# Reshaping a minibinder's interface with calmodulin

The starting design was a 66-residue, three-helix minibinder modelled against calmodulin from Hexamita inflata. The structures and outcomes described here are all computed predictions, untested at the bench.

Target sequence: MGGNASNKKEMDIIFKSFDYDKSGMIDRLEIAKYMKINYPKFPLQVVDLFIMLADKDGNGEIDKKEFADFYKVVQASVATEMDLINIVYTATSVSEGSENITNTRMVKVLKCFGIIVTKEQLKYKTFNKFQFLKEVEQFFE

Starting binder: MKRKDLEKLVKRMKKRGYSKYFILAYLFFIFLIVKVRAKNGNEEAKELIEFIGELMQAIIEEIEKQ

Predicted complex (target, then binder):
């Protein structure tokens, strides 16, 4: 048995597990179905967070490249025990292709943390990494 | 990541007031990575995946009781 620890191989295995119709896209229902096989009550809110973090164009579906980009973030974060807030920033930044997170996106991120705000209540129109981490952290401490 | 490290992380997230959905999402992310390693025969991953599954199920049940 050969040692095989390629991130690309791991990503392909996981992606194929979700992609039931082999369309090359994973949607909300495919992820939910996958988890509900063993966890019948798996909440859709968690699936929505996953889609939000991975889905670059906001169409509710994840292609293979978007999934691969997200997987790299999660793999690196597990290896370094990175805090959840940092994972969310990094994945959002990768998904949007920008180090600056819009306040529209920030409203959605905070909602996933259970925090309901309007764009007008946010200090910045765009958030760099420092601003993002600080904004999210203030709601917990 | 070891089981003990994961326990500490979940306890810290609960203490910080993260929503149950966010804690579950983090466990789901780790679950995806560990599941592939367990499928490939890694015995430590097999034990870790079972523990992650137990944590996810417990949080799911807490969410249902709300």
């Amino acid at each position: 048995m050969g040692g095989n620890a390629s991130n690309k191989k791991e990503m392909d295995i996981i992606f194929k597990s979700f992609d039931y119709d082999k369309s090359g896209m994973i949607d909300r229902l495919e992820i939910a179905k996958y988890m509900k096989i063993n966890y019948p009550k798996f909440p859709l809110q968690v699936v929505d967070l996953f889609i939000m973090l991975a889905d670059k164009d906001g169409n509710g579906e994840i292609d293979k490249k978007e999934f691969a980009d997200f997987y790299k973030v999660v793999q690196a974060s597990v290896a370094t025990e990175m805090d959840l807030i940092n994972i969310v920033y990094t994945a959002t930044s990768v998904s949007e292709g920008s180090e600056n997170i819009t306040n529209t996106r920030m409203v959605k991120v905070l909602k996933c943390f259970g925090i309901i705000v309007t764009k007008e209540q946010l200090k910045y129109k765009t958030f760099n990494k420092f601003q993002f981490l600080k904004e999210v952290e203030q709601f917990f401490e | 990541m070891k089981r003990k490290d994961l326990e500490k992380l979940v306890k810290r997230m609960k203490k910080r007031g993260y929503s149950k959905y966010f804690i579950l999402a983090y466990l789901f992310f780790i679950f995806l990575i560990v599941k592939v390693r367990a499928k490939n025969g890694n015995e430590e991953a097999k034990e870790l995946i079972e523990f992650i599954g137990e944590l996810m199920q417990a949080i799911i049940e807490e969410i249902e009781k709300q």

The binder's second helix lay along a broad hydrophobic surface, setting Phe28 against target Met35, Phe42, Val46 and Phe50, and Phe29 against target Phe50, Leu53, Phe70 and Val74. Helix 1 and the following loop approached the target's acidic Glu81 and Asp83, while helix 3 rested on the target loop around Tyr39.

Each round made substitutions in the template, meaning the best binder up to that point.

## Round 1: p.Tyr18Trp and p.Phe22Ile

The p.Tyr18Trp, p.Phe22Ile variant was predicted to keep its affinity. In the binder's loop, Trp18 still covered target Ile85 and Phe140 but lost tyrosine's hydrogen bond to Asp83. On helix 2, Ile22 retained target Leu84 and Phe113, suggesting that this patch did not require an aromatic ring.

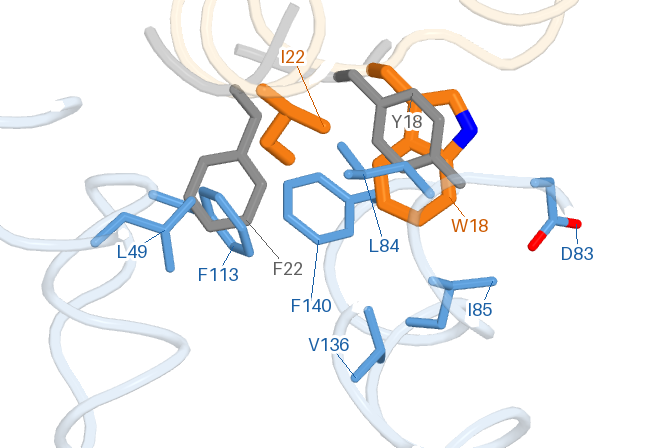
The p.Tyr18Trp and p.Phe22Ile sites, with old side chains gray, new ones orange, and target residues including Asp83, Leu84 and Phe140 blue. In every panel, a dashed line is a polar contact in that particular model; the text counts only contacts that most of the models share.

## Round 2: p.Tyr18Met and p.Leu24Val

Carrying p.Tyr18Met and p.Leu24Val, the binder matched the template in modelled strength. Met18 gave up the hydrogen bond to target Asp83, and the shorter Val24 on helix 2 no longer reached target Phe42. New contacts, including a salt bridge from binder Arg12 to target Glu81, may have compensated. The template stayed, as after every tie.

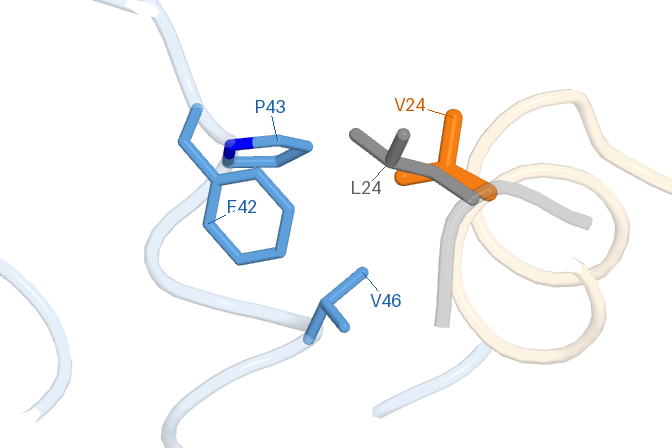
The p.Leu24Val site beside target Phe42, Pro43 and Val46.

## Round 3: p.Arg16Lys and p.Phe22Met

If tested, p.Arg16Lys with p.Phe22Met would be expected to come out ahead of the template. Lys16 on helix 1 kept the salt bridge to target Asp83 but not that to Glu141. Met22 added target Phe140 to Leu84 and Phe113, perhaps because a flexible chain fitted better among them. Binder Tyr26 also gained a hydrogen bond to the backbone of target Met82. Both substitutions were carried forward, their separate contributions unknown.

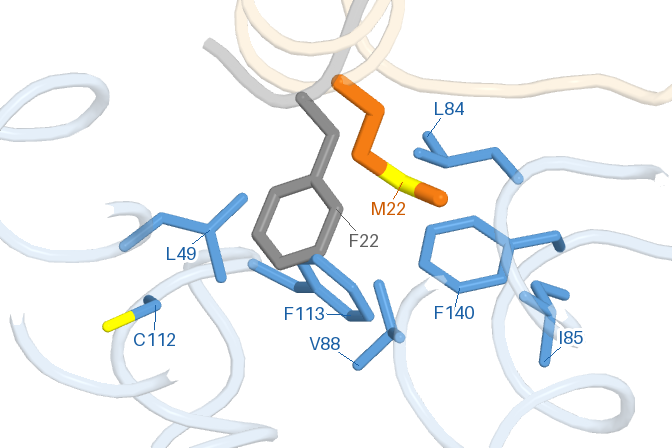
The p.Phe22Met site among target Leu84, Phe113 and Phe140.

## Round 4: p.Met22Tyr and p.Asn40Trp

The p.Met22Tyr, p.Asn40Trp variant lost predicted affinity and was set aside. Tyr22 kept methionine's partners, and Trp40, farther along helix 2, reached target Lys9 and Glu10 where asparagine had only grazed Ile13. These contacts did not explain the loss, although a rigid, hydroxyl-bearing ring may have suited position 22 less well.

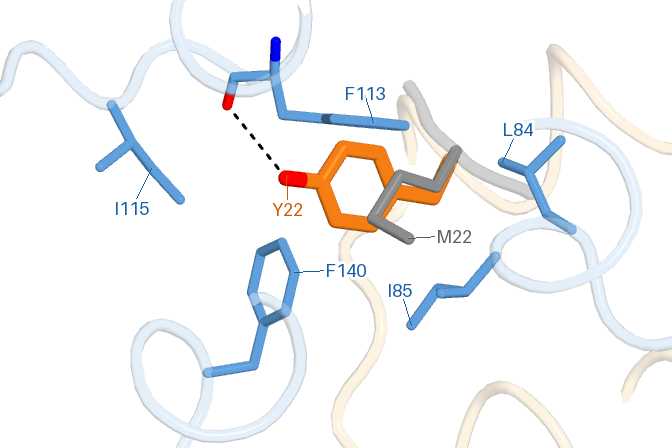
The p.Met22Tyr site with target Leu84, Phe113 and Phe140.

## Round 5: p.Leu9Val and p.Met13Gln

With p.Leu9Val and p.Met13Gln, the binder formed a stronger computed interaction than the template. Neither helix 1 position had engaged the target consistently. Now Val9 lay against target Glu81 and Asp83, and Gln13 hydrogen-bonded to the backbone of target Leu84, a natural role for an amide. Binder Lys8 and Lys16 also gained salt bridges to target Glu81 and Glu137, respectively. The pair entered the template.

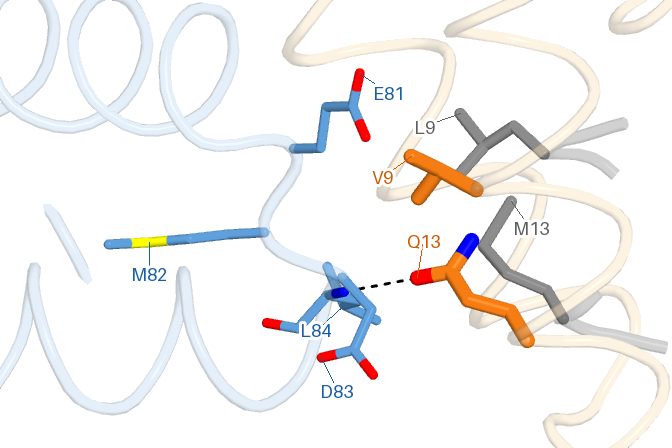
The p.Leu9Val and p.Met13Gln sites along target Glu81 to Leu84.

## Round 6: p.Tyr18Phe and p.Met22Phe

A binder with p.Tyr18Phe and p.Met22Phe was expected to fall behind the template. Lacking the hydroxyl, Phe18 lost hydrogen bonds to target Asp83 and Glu137, while Phe22 lost methionine's contact with target Ile85. Either could have mattered, and neither was kept.

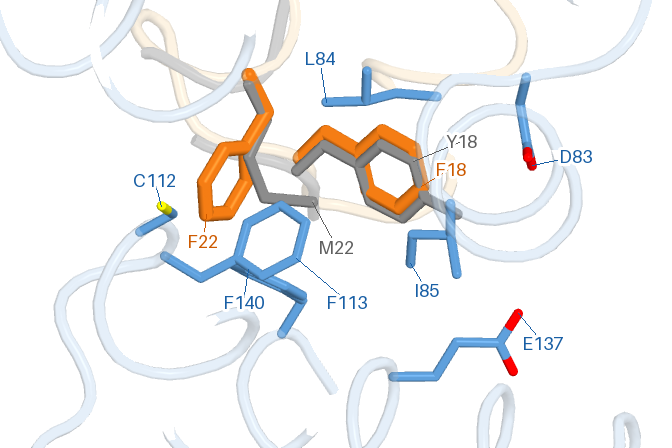
The p.Tyr18Phe and p.Met22Phe sites near target Asp83, Ile85 and Glu137.

## Round 7: p.Tyr18Gln and p.Ala25Tyr

The p.Tyr18Gln, p.Ala25Tyr variant suffered a large drop in predicted affinity. Gln18 lost the hydrogen bonds to target Asp83 and Glu137. On helix 2, Ala25 had sat against target Val46 and Leu84; tyrosine left Leu84 and reached Leu49, Phe50 and Leu53. Accommodating that ring may have disturbed the fit, since binder Val9 also lost its contacts.

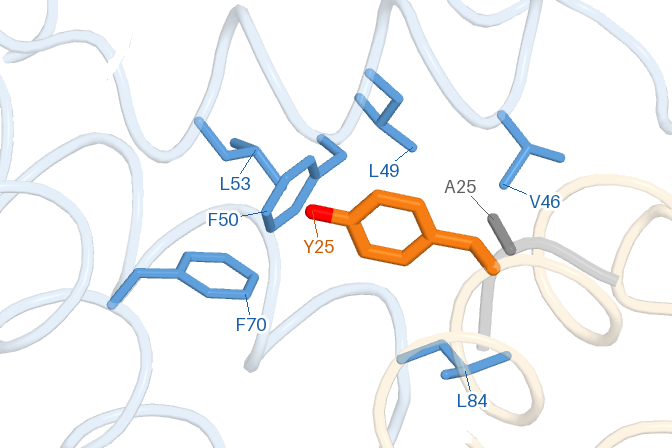
The p.Ala25Tyr site among target Val46, Leu49, Phe50 and Leu53.

## Round 8: p.Tyr18Asn and p.Val36Trp

Carrying p.Tyr18Asn and p.Val36Trp, the binder was modelled to interact far more weakly than the template. Asn18 lost tyrosine's hydrogen bonds and packing, merely brushing target Phe140. Trp36 on helix 2 added bulk against the same target Glu10, Ile13 and Ile14. Binder Val9 and Gln13 lost contacts too, suggesting a loosened helix 1.

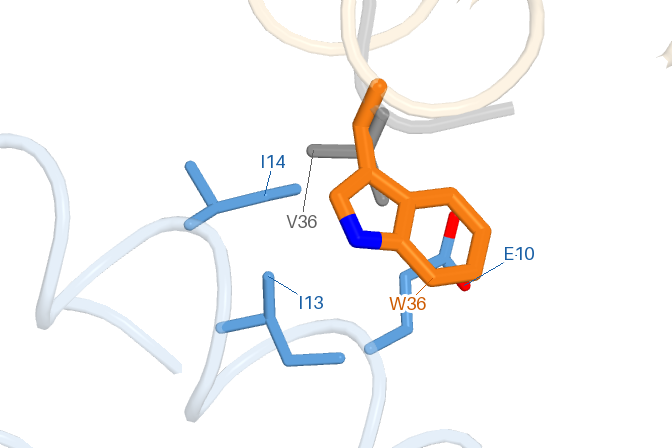
The p.Val36Trp site against target Glu10, Ile13 and Ile14.

## Round 9: p.Val9Ile and p.Gln57Lys

In a test, p.Val9Ile with p.Gln57Lys would be expected to finish level with the template. The slightly larger Ile9 still met target Glu81 and Asp83. On helix 3, Lys57 largely gave up glutamine's contact with target Tyr39, apparently at little cost.

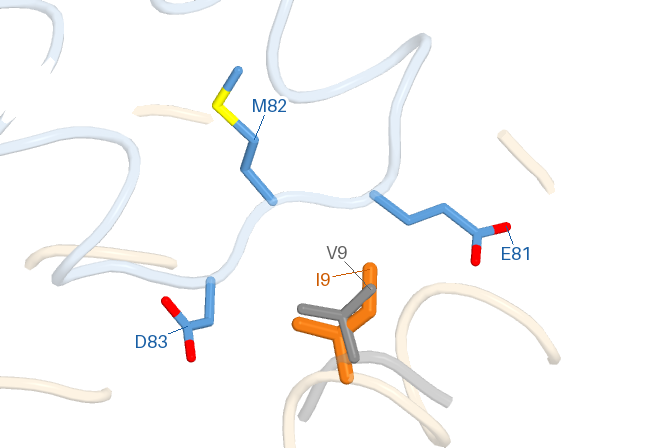
The p.Val9Ile site beside target Glu81, Met82 and Asp83.

## Round 10: p.Ala25Ile and p.Phe29Lys

The p.Ala25Ile, p.Phe29Lys variant was predicted to lose much of its affinity. It could not be placed reliably, so its contacts were unknown. Binder Phe29 had been surrounded by hydrophobic target residues, including Phe50, Leu53, Phe70 and Ile87. Burying a charge there would probably be costly, though a branched Ile25 may also have contributed.

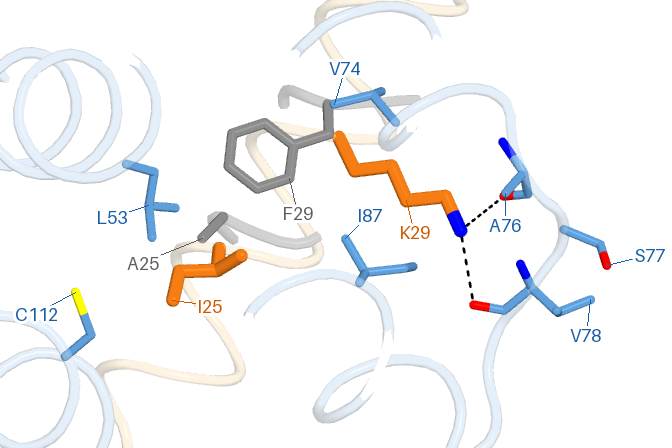
The p.Ala25Ile and p.Phe29Lys substitutions, drawn with target Leu53, Val74 and Ile87.

## Round 11: p.Glu7Leu and p.Ile30Val

With p.Glu7Leu and p.Ile30Val, the computed interaction was stronger than the template's. Val30 on helix 2 settled against target Val78, which isoleucine had only skimmed. Position 7 on helix 1 had no lasting target contact before or after, and binder Glu64 lost a salt bridge to target Lys41, so the contacts explained little of the gain. Both substitutions were carried forward.

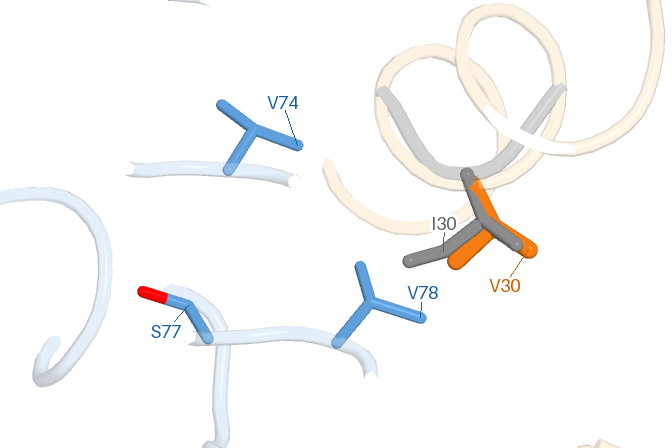
The p.Ile30Val site near target Val74, Ser77 and Val78.

## Round 12: p.Asn42Asp and p.Gly53Asn

The combination of p.Asn42Asp and p.Gly53Asn was expected to tie with the template. Binder loop position 42 remained without a steady partner. On helix 3, Asn53 packed against and hydrogen-bonded to target Tyr39, which glycine had scarcely reached, yet this brought no net benefit.

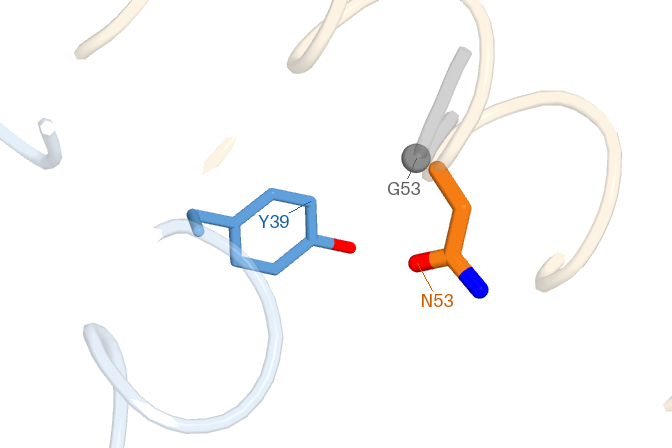
The p.Gly53Asn site beside target Tyr39.

## Round 13: p.Val9Ile and p.Met22Val

The p.Val9Ile, p.Met22Val variant held its predicted affinity. Ile9 stayed on target Glu81, while Val22 lost target Ile85 but retained Leu84, Phe113 and Phe140. A small aliphatic side chain seemed sufficient for that patch.

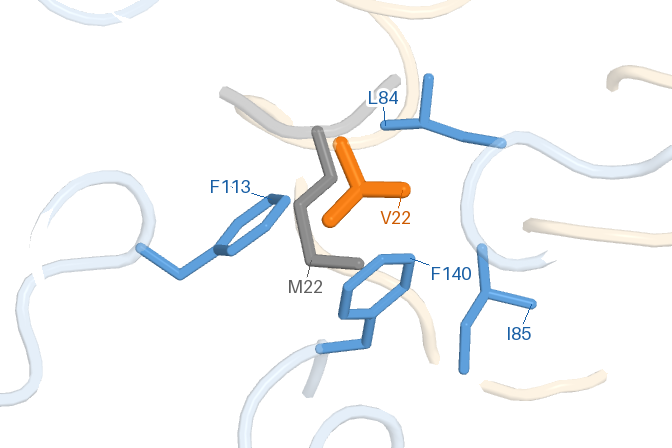
The p.Met22Val site among target Leu84, Ile85, Phe113 and Phe140.

## Round 14: p.Lys16His and p.Ile33Thr

Carrying p.Lys16His and p.Ile33Thr, the binder equalled the template in modelled strength. His16 lost the salt bridges to target Asp83 and Glu137. Thr33 on helix 2, branched like isoleucine, kept target Tyr71, Val74 and Gln75 and added a hydrogen bond from its backbone to Tyr71. Gains and losses may have cancelled.

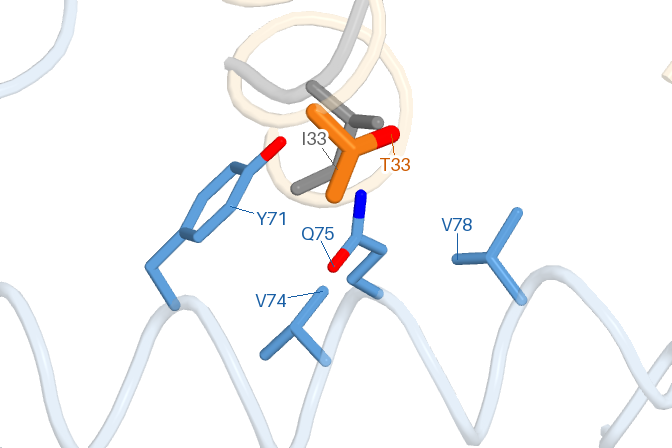
The p.Ile33Thr site against target Tyr71, Val74 and Gln75.

## Round 15: p.Gly17Glu and p.Leu32Glu

If tested, p.Gly17Glu with p.Leu32Glu would be expected to trail far behind the template. In the loop, Glu17 lost glycine's glancing contact with target Phe140. On helix 2, Leu32 had packed against target Ile14 and Phe18; glutamate left Phe18 and hydrogen-bonded to target Tyr34 and Tyr39. The whole binder shifted, plausibly because the leucine's hydrophobic site could not satisfy a carboxylate.

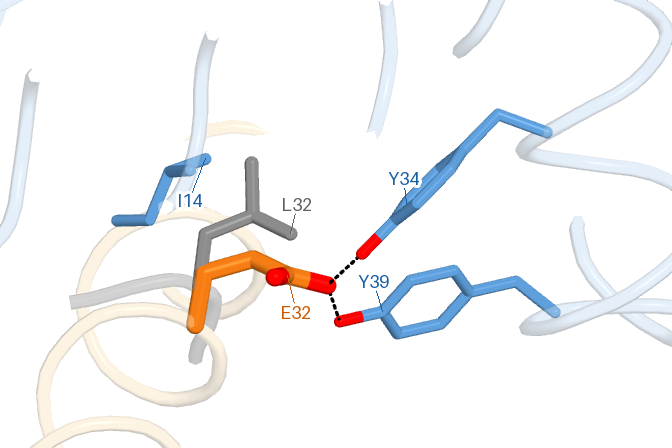
The p.Leu32Glu site with target Ile14, Tyr34 and Tyr39, the old binder superimposed on the new pose.

## Round 16: p.Ala25Gln and p.Glu64Gln

The p.Ala25Gln, p.Glu64Gln variant was computed to retain its affinity. Gln25 kept alanine's partners, reached target Leu49 and Phe113, and hydrogen-bonded to the backbone of target Cys112, so a longer, flexible chain could apparently fit. Gln64 on helix 3 still lay against target Lys41.

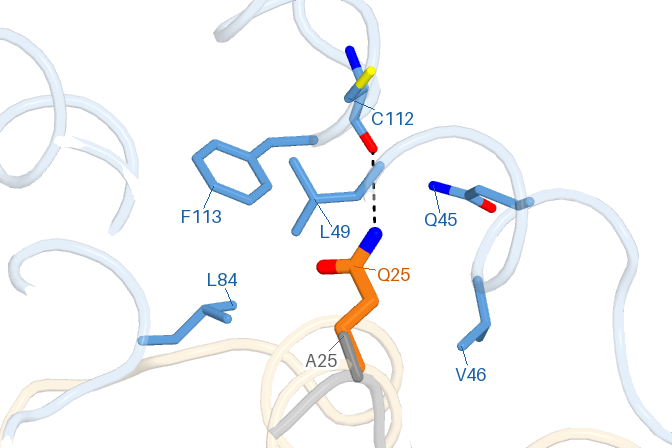
The p.Ala25Gln site among target Val46, Leu49, Cys112 and Phe113.

## Round 17: p.Lys39Glu and p.Gln57His

With p.Lys39Glu and p.Gln57His, the predicted interaction matched the template's. Marginal contacts became closer ones, binder Glu39 with target Ile13 and binder His57 with target Tyr39, but these seemingly peripheral gains made no overall difference.

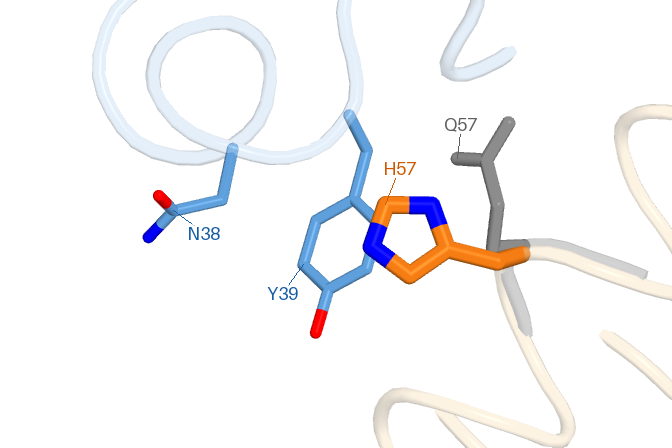
The p.Gln57His site beside target Asn38 and Tyr39.

## Round 18: p.Lys16Asn and p.Leu32Glu

A binder with p.Lys16Asn and p.Leu32Glu was expected to come out far behind the template. Asn16 lost the salt bridges to target Asp83 and Glu137. Glu32 again traded target Phe18 for Tyr34 and Tyr39, and the pose again moved. The recurrence implicated the charge at position 32, although it was never tried alone.

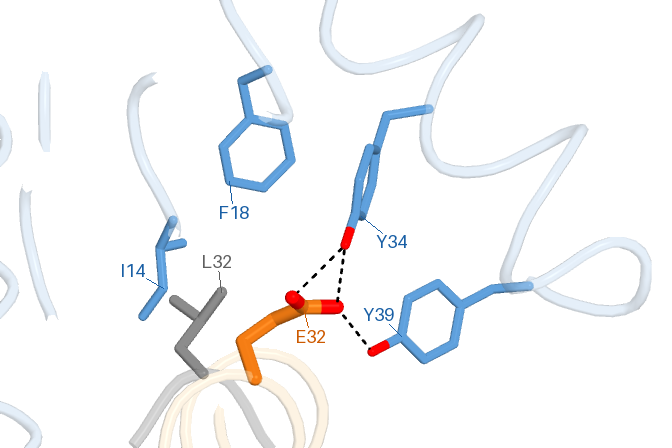
The p.Leu32Glu site with target Ile14, Phe18, Tyr34 and Tyr39.

## The final design

The best design came from round 11 and was predicted to be far better than the start. It carried p.Glu7Leu, p.Leu9Val, p.Met13Gln, p.Arg16Lys, p.Phe22Met and p.Ile30Val.

Final binder: MKRKDLLKVVKRQKKKGYSKYMILAYLFFVFLIVKVRAKNGNEEAKELIEFIGELMQAIIEEIEKQ

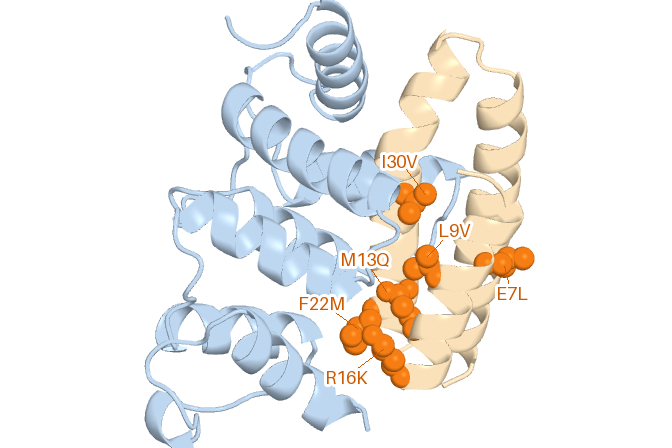
The final complex, with the target pale blue, the binder pale orange and the side chains that differ from the start as orange spheres.

## What this target wants from a binder

Because substitutions came in pairs, preferences at single positions remain inferences. The predictions favored a hydrophobic face on binder helix 2, built around Phe28, Phe29 and Leu32. Binder position 22 did well with methionine, tolerated valine or isoleucine, and fared worse when aromatic rings replaced methionine. Position 25 accepted alanine or flexible glutamine, and valine suited positions 30 and 36.

Facing the target's acidic Glu81, Asp83 and Glu137, the models favored basic binder residues at 8, 12 and 16, valine or isoleucine at 9, glutamine at 13, and a tyrosine at 18 able both to pack and to hydrogen-bond, though tryptophan and methionine were tolerated there early on. Extra helix 3 contacts with target Tyr39 brought no evident gain.

The predictions argued most strongly against variants with a charge at binder position 29 or 32, tyrosine or isoleucine at 25, tryptophan at 36, or an amide side chain in place of Tyr18.